# Editing a minibinder against an acyl-CoA thioesterase

The target was an acyl-CoA thioesterase from Pseudomonadota, an enzyme of a class that hydrolyses acyl-CoA thioesters. Its site combined an exposed strand, a neighbouring helical surface and part of the C-terminal tail.

Target sequence: MTTASKAPFRAEKLIRFHHCDPAGIVFYPQYFVLFHELLEDWFDRGLGIDYAEFVSRERRGLPTAHIDCDFVAPSKIGDTVEMRLAVRRIGNSSLTLDVLVHAGEELRVTARQVLVLISLEDGSVLPIPPALRRRFALYQQPETPAAGARAERARPSLPRRRP

Starting binder, 93 residues: MARELLLRRLAEVFGKIRDKDISRIEVERRPKDDGAEIIITLYYKRDGKNFVITVTVDGDTDRVTVDDDDDSDPLDDFDFLQFFAFFFLFFFS

Predicted starting complex, target first:
């Protein structure tokens, strides 16, 4: 028996004109599109699950319940970045992913995303089936201190609204 | 709401939010009766100080509220529709 992790799942992305503002810097909402493409690639190439069939035939979805994202350094048009995906936690119906975006050894973006398995027939929350849970678990990895510490340091502490 | 009005508002919000030095975004989707409430928290810096924009979207009514804790450069209620369009694809699919 082996418990060796396959994490992280890796995918390269070329930063193209349409990702960027007029100065050639990635406009930060475009990273959320890249995160979704990474999820689809992970299903297809990592998990061996046809993502299109998962949605269209099996009628299941993984909408995001939560995401936090730190933009550590800008990415520019023409950069090739490597996106790295690891499973942090597998709940009864939820999946927590950590995503890192690197250019070479330079960290550009970190993100933590919580997805929930649902039926696309009626929107109900579904328990993760054992077979799917086992595939997710192949990519489970201990949390890195840098990702956690970064998220904590990015938060302002100055609420302004009166209750 | 007409689609043309939404697209025009997205263009206006895109310009205003792009000018902020955004360092961190948090998005949370909270279920509601027949829809969802989305809370978007954007963290940015100006003149070495940290600021927060909180955007609340009521999916039932398409109502949008924006609270920017920077009194000297506030955003109006329409500055975030670009984020709604991007997050709509991820949170309601």
């Amino acid at each position: 028996m082996t418990t060796a992790s396959k994490a992280p799942f890796r995918a390269e992305k070329l930063i193209r004109f349409h990702h960027c503002d007029p100065a050639g810097i990635v406009f930060y909402p475009q990273y959320f599109v890249l995160f979704h493409e990474l999820l689809e690639d992970w299903f297809d190439r990592g998990l061996g699950i046809d993502y299109a069939e998962f949605v269209s035939r099996e009628r299941r979805g993984l909408p995001t319940a939560h995401i936090d994202c730190d933009f550590v350094a800008p990415s520019k048009i023409g950069d090739t970045v490597e996106m790295r995906l690891a499973v942090r936690r597998i709940g009864n119906s939820s999946l927590t992913l950590d995503v890192l975006v690197h250019a070479g050894e330079e960290l550009r973006v970190t993100a933590r995303q919580v997805l929930v398995l649902i039926s696309l027939e009626d929107g109900s929350v579904l328990p993760i089936p054992p077979a799917l849970r086992r595939r997710f678990a192949l990519y489970q990895q201990p949390e890195t201190p840098a990702a956690g510490a970064r998220a904590e340091r990015a938060r302002p502490s100055l609420p302004r609204r009166r209750p | 709401m007409a689609r043309e009005l939404l697209l025009r508002r997205l263009a206006e919000v895109f310009g205003k939010i792009r000018d902020k030095d955004i360092s961190r975004i948090e998005v949370e989707r909270r279920p509601k009766d027949d829809g969802a409430e989305i809370i978007i928290t954007l963290y940015y810096k100006r003149d070495g100080k940290n600021f927060v924009i909180t955007v609340t979207v009521d999916g039932d009514t398409d109502r949008v509220t924006v609270d920017d804790d920077d009194d000297s450069d506030p955003l109006d209620d329409f500055d975030f529709l670009q984020f709604f369009a991007f997050f709509f694809l991820f949170f309601f699919s």

All structures and binding changes here were computed by a prediction model, not measured. Each design was made from, and compared with, the baseline, meaning the best design so far. Its edits were kept only if it became the new baseline.

## Design 1: Met22, Lys27 and Trp69

Introduced into the binder, methionine in place of Ile22, lysine in place of Val27 and tryptophan in place of Asp69 gave a severely compromised predicted affinity. Ile22 had rested on target Tyr28, Val27 had paired with and packed against target Ile67, and Asp69 had lacked a regular partner. The variant could not be placed reliably, so a charge disturbing the strand pairing was only one possible explanation.

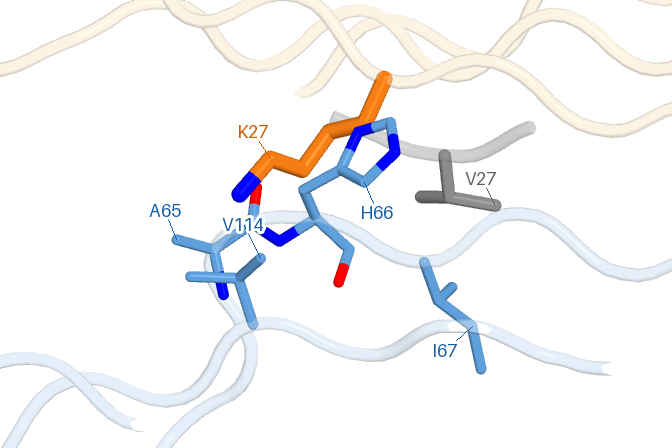
Lysine in place of Val27, overlaid on the earlier pose near target Ala65, His66 and Ile67, with the old side chain gray, the new orange and target residues blue. In every panel, a dashed line is a polar contact in that particular model; the text counts only contacts that most of the models share.

## Design 2: Arg23

According to the prediction, arginine in place of Ser23 made the binder far better at holding the target. Both residues, in the first strand, formed the same backbone hydrogen bond with target Phe71, so direct contacts did not explain the gain. The binder repositioned, bringing its Asp19 against target Asp21. This became the baseline.

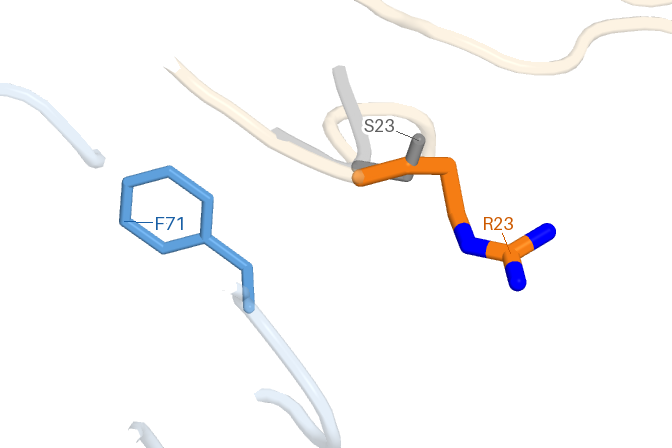
Arginine in place of Ser23, beside target Phe71.

## Design 3: His78

With histidine in place of Phe78, binding would probably have been compromised. This loop phenylalanine had lain against target Asp21, Pro22 and Phe27. Histidine kept none of these contacts and the pose moved, suggesting that the patch preferred a less polar ring.

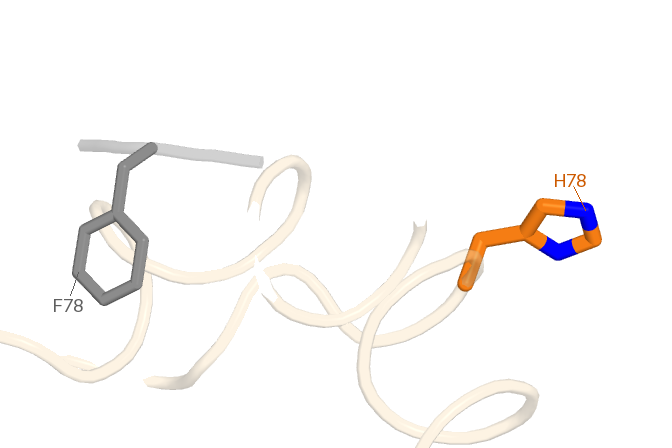
Histidine in place of Phe78, with the old binder overlaid on the new pose and no target residue near enough to draw.

## Design 4: Asn19, Val22 and Met25

Where asparagine stood in place of Asp19, valine in place of Ile22 and methionine in place of Ile25, predicted affinity climbed. Asp19 had sat beside the like-charged target Asp21, whereas asparagine hydrogen-bonded to it and to the backbone of target Val26 and Tyr28. Val22 and Met25 preserved their predecessors' aromatic contacts. Relief of repulsion was plausible, though no edit was isolated. All three entered the baseline.

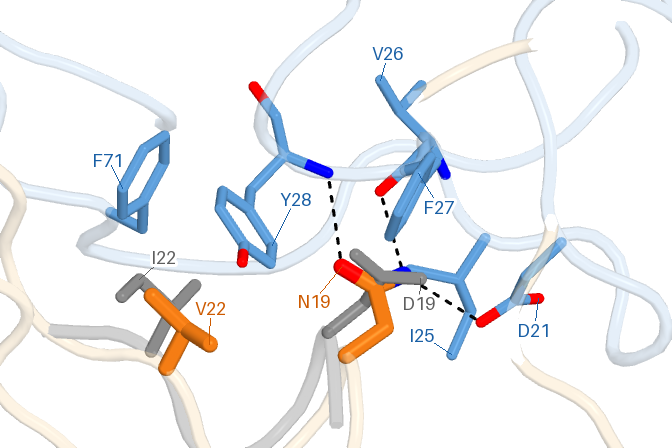
Asparagine in place of Asp19 and valine in place of Ile22, near target Asp21, Val26, Tyr28 and Phe71.

## Design 5: Met9, Phe22 and Trp66

The design with methionine in place of Arg9, phenylalanine in place of Val22 and tryptophan in place of Val66 had far lower predicted affinity. Valine had touched target Tyr28 and Phe71, but Phe22 reached only Tyr28, perhaps being too bulky for that spot. Trp66 gained contact with target Arg162, Met9 had no lasting partner, and the binder moved.

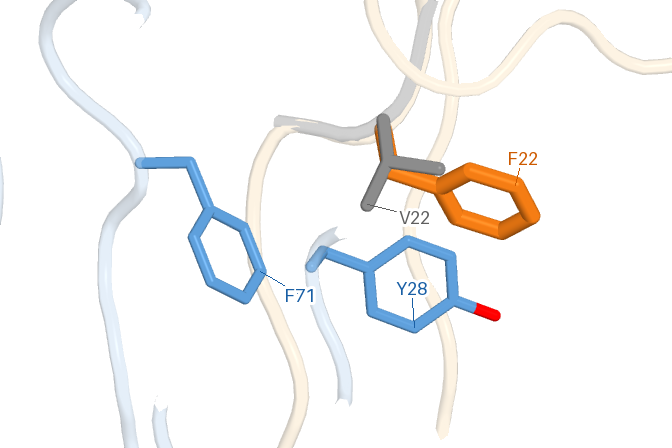
Phenylalanine in place of Val22, near target Tyr28 and Phe71.

## Design 6: Thr26 and Gly92

Threonine in place of Glu26 and glycine in place of Phe92 gave an improved predicted affinity. Position 26, in the first strand, lay against target Asp68 before and after, so removing its negative charge may have helped. Position 92 made no persistent contact either way. Elsewhere, binder Glu28 reached target His66 and binder Leu89 reached target Val33. Both edits joined the baseline.

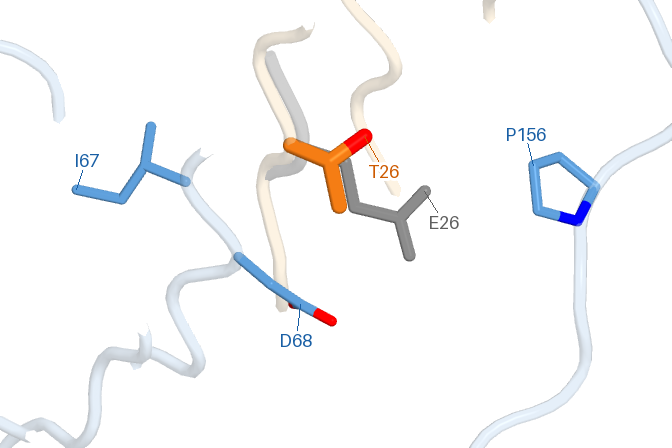
Threonine in place of Glu26, near target Ile67, Asp68 and Pro156.

## Design 7: Lys46, Tyr79 and Leu90

Lysine in place of Arg46, tyrosine in place of Asp79 and leucine in place of Phe90 were predicted to make the binder worse at holding the target. Phe90, in the second helix, had nestled against target Phe32, Thr64 and Ile67, and leucine lost these contacts. Tyr79 gained packing on target Phe27, while position 46 stayed out of contact.

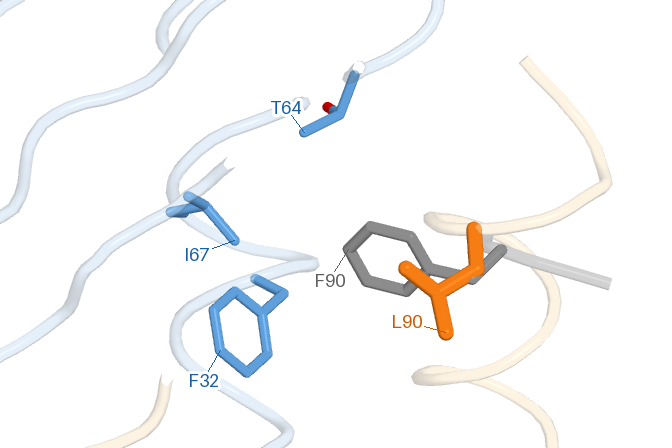
Leucine in place of Phe90, near target Phe32, Thr64 and Ile67.

## Design 8: Lys8, Ala86 and Leu87

With lysine in place of Arg8, alanine in place of Phe86 and leucine in place of Phe87, binding would probably have weakened. Phe86 had covered target Pro29 and Phe32, but alanine reached only Pro29. Leu87 newly touched target Phe32, perhaps too little to replace a ring. Position 8 made no regular contact.

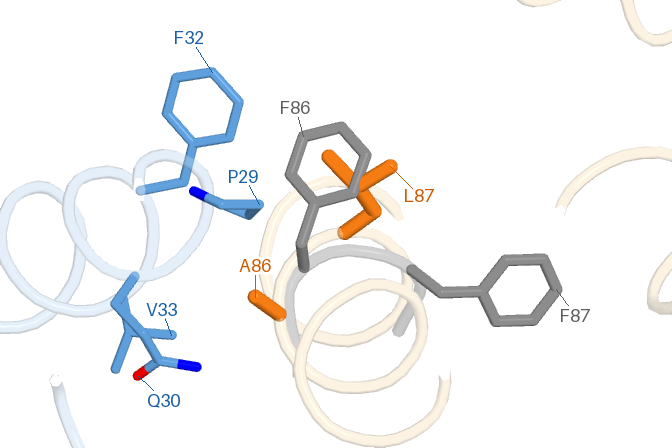
Alanine in place of Phe86 and leucine in place of Phe87, near target Pro29, Phe32 and Val33.

## Design 9: Lys24 and Leu90

With lysine in place of Arg24 and leucine in place of Phe90, modelled affinity slipped. Arg24, in the first strand, had formed salt bridges with target Asp68 and Asp70. Lysine kept the charge but merely leaned on Asp70. Leu90 again lost its contacts and the pose changed, so either edit could have been responsible.

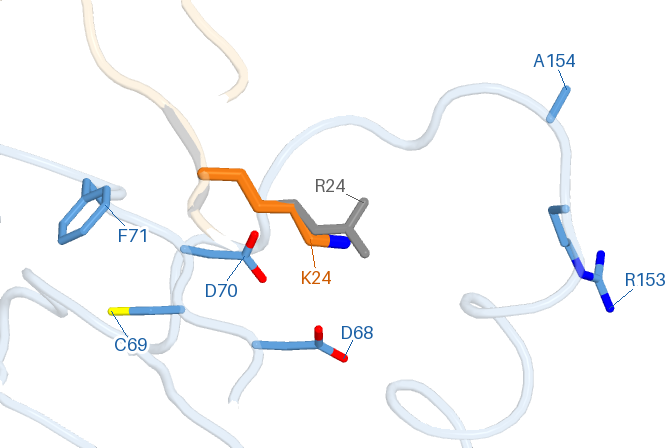
Lysine in place of Arg24, near target Asp68, Asp70 and Arg153.

## Design 10: Ile42, Tyr79 and Leu90

The design with isoleucine in place of Leu42, tyrosine in place of Asp79 and leucine in place of Phe90 had lower predicted affinity. Ile42 preserved the second strand's contact with target Tyr28, and Tyr79 again met target Phe27. Lost packing at position 90 was the likeliest cause.

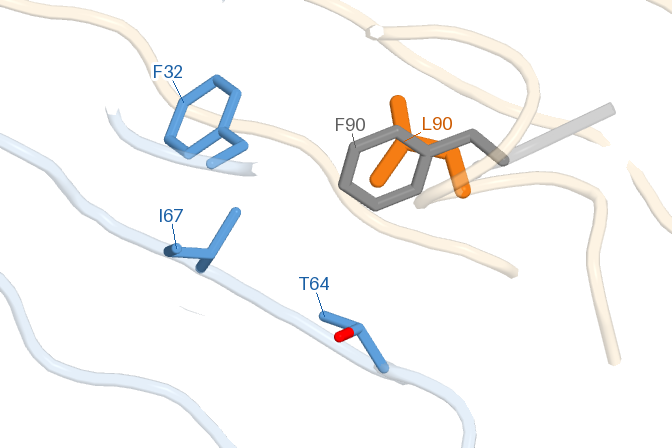
Leucine in place of Phe90, beside target Phe32, Thr64 and Ile67.

## Design 11: Leu62

Introduced into the fourth strand, leucine in place of Asp62 gave a reduced computed affinity. Neither residue consistently touched the target. Contacts with the target's tail were rearranged, but no clear explanation emerged.

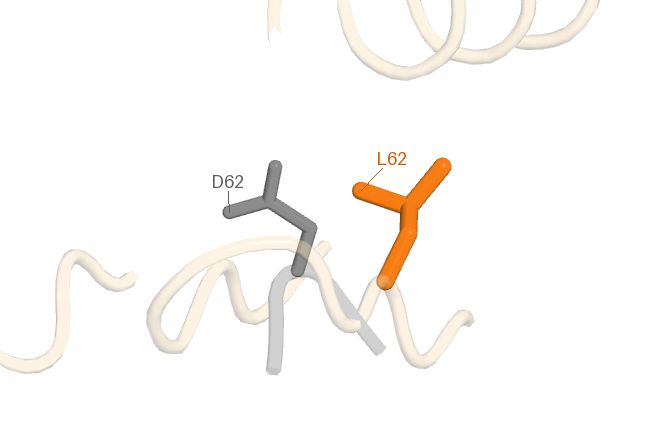
Leucine in place of Asp62, with the old binder overlaid on the new pose and no target residue within drawing range.

## Design 12: Thr63

According to the prediction, threonine in place of Arg63 loosened the binder's hold. This fourth-strand position had no stable partner before or after. The effect was presumably indirect, as binder Thr65 lost target Arg162 and binder Phe90 lost target Phe32.

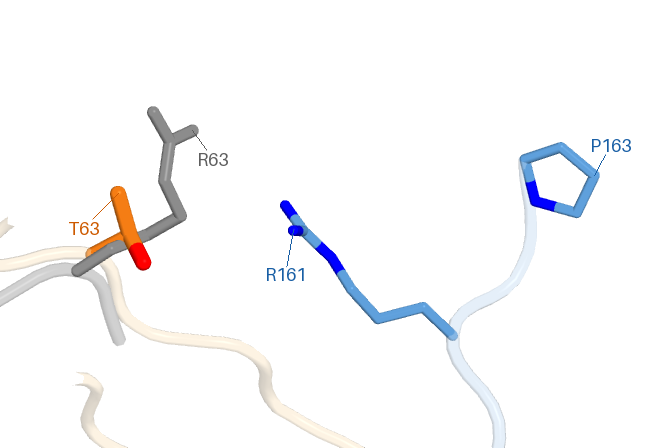
Threonine in place of Arg63, near target Arg161 and Pro163.

## Design 13: Leu90

With leucine in place of Phe90 alone, binding would probably have been compromised. Packing against target Phe32, Thr64 and Ile67 disappeared again, suggesting that hydrophobicity was not enough without the ring's reach. This edit could thus have accounted for the losses in designs 7, 9 and 10.

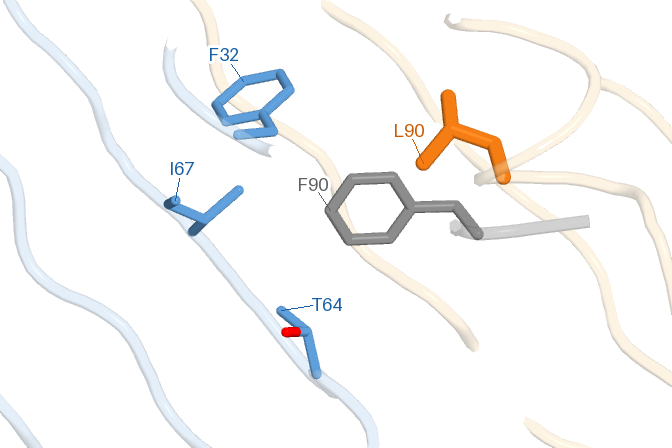
Leucine in place of Phe90, with target Phe32, Thr64 and Ile67.

## Design 14: Lys24, Ile73 and Ile89

Where lysine stood in place of Arg24, isoleucine in place of Asp73 and isoleucine in place of Leu89, predicted affinity fell steeply. Lys24 touched target Asp68 and Asp70 without forming salt bridges. Ile89 lost leucine's contacts with target Phe32, Val33 and His36, possibly because its branched shape fitted the helix poorly. Loop position 73 remained without a partner.

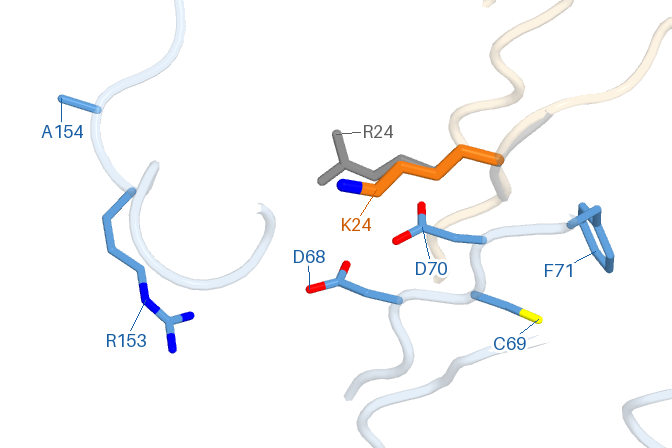
Lysine in place of Arg24, beside target Asp68, Asp70 and Arg153.

## Design 15: Glu24, Glu67 and Tyr86

The design with glutamate in place of Arg24, glutamate in place of Asp67 and tyrosine in place of Phe86 had lower modelled affinity. Glu24 formed a salt bridge with target Arg153 but faced like charges at target Asp68 and Asp70, a likely penalty. Glu67 switched its salt bridge from target Arg160 to Arg161, and Tyr86 left target Pro29 and Phe32 for Val33.

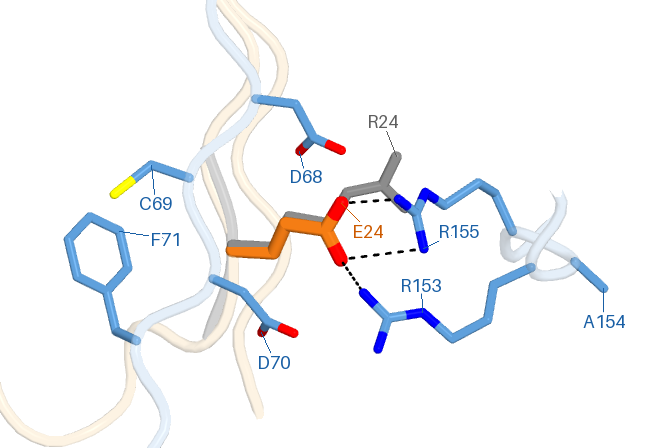
Glutamate in place of Arg24, near target Asp68, Asp70, Arg153 and Arg155.

## Design 16: Pro20

Proline in place of Lys20 gave a compromised predicted affinity. Lysine had made no lasting contact, and proline only grazed target Asp21 and Ile25. The contacts explained little, though proline may have constrained the loop carrying binder Asn19.

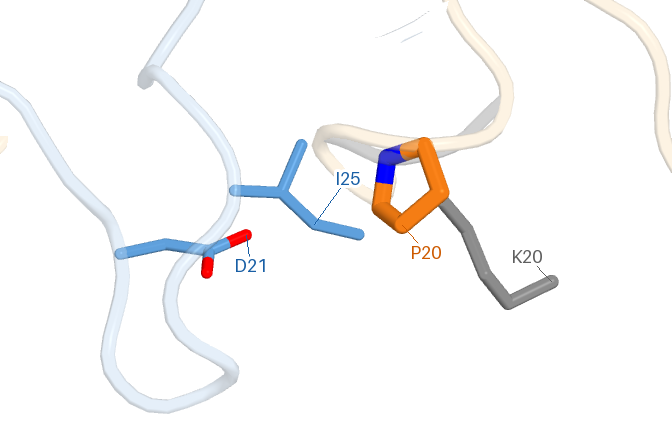
Proline in place of Lys20, near target Asp21 and Ile25.

## Design 17: Gln14 and Val42

According to the prediction, glutamine in place of Phe14 and valine in place of Leu42 made the binder far worse at holding the target. Phe14, in the first helix, had only brushed target Tyr28, whereas glutamine hydrogen-bonded to it and met target Phe27. However, Val42 nearly lost Tyr28 and the binder shifted. Both edits removed hydrophobic bulk, which may have supported the fold.

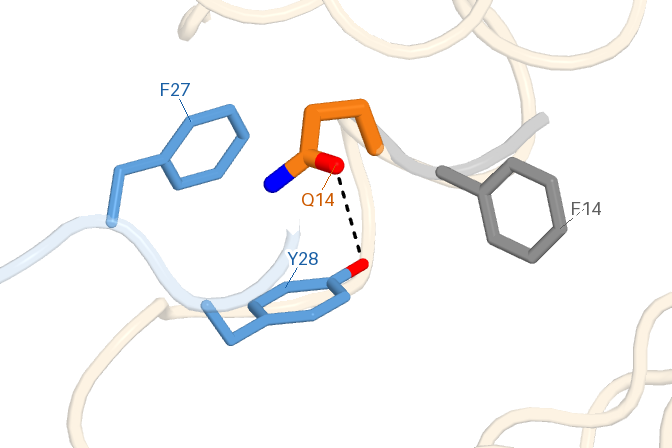
Glutamine in place of Phe14, near target Phe27 and Tyr28.

## The final design and what the target wants

Design 6 was the best overall, with a confidently modelled interface and far better predicted binding than the start. It carried Asn19, Val22, Arg23, Met25, Thr26 and Gly92.

Final sequence: MARELLLRRLAEVFGKIRNKDVRRMTVERRPKDDGAEIIITLYYKRDGKNFVITVTVDGDTDRVTVDDDDDSDPLDDFDFLQFFAFFFLFFGS

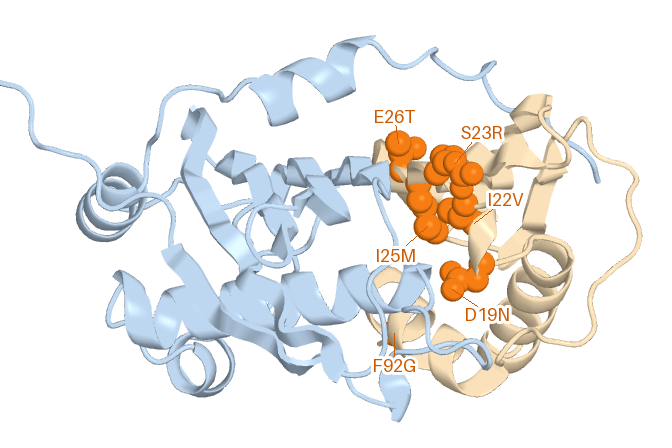
The final complex, with the target pale blue, the binder pale orange and side chains changed from the start as orange spheres.

The predictions favored a binder strand whose positions 23, 25, 27 and 29 paired with the backbone of target Phe71, Cys69, Ile67 and Ala65. Arginine was preferred to serine at 23, for unclear reasons. Binder Arg24 suited target Asp68 and Asp70, as did neutral polar residues at 19 and 26 beside target Asp21 and Asp68.

They also favored hydrophobic cover for the target's aromatic residues: binder Val22, Met25 and Leu42 at Tyr28, Phe78 at Phe27, and Phe86, Leu89 and Phe90 at Phe32. Single edits supported only the phenylalanines at 78 and 90, so the other preferences were less certain.

The predictions argued against acids facing the target's aspartates, shrinking the aromatic contacts and proline at binder position 20. Even positions without lasting target contacts, such as binder Asp62 and Arg63, were not safe to assume free for editing.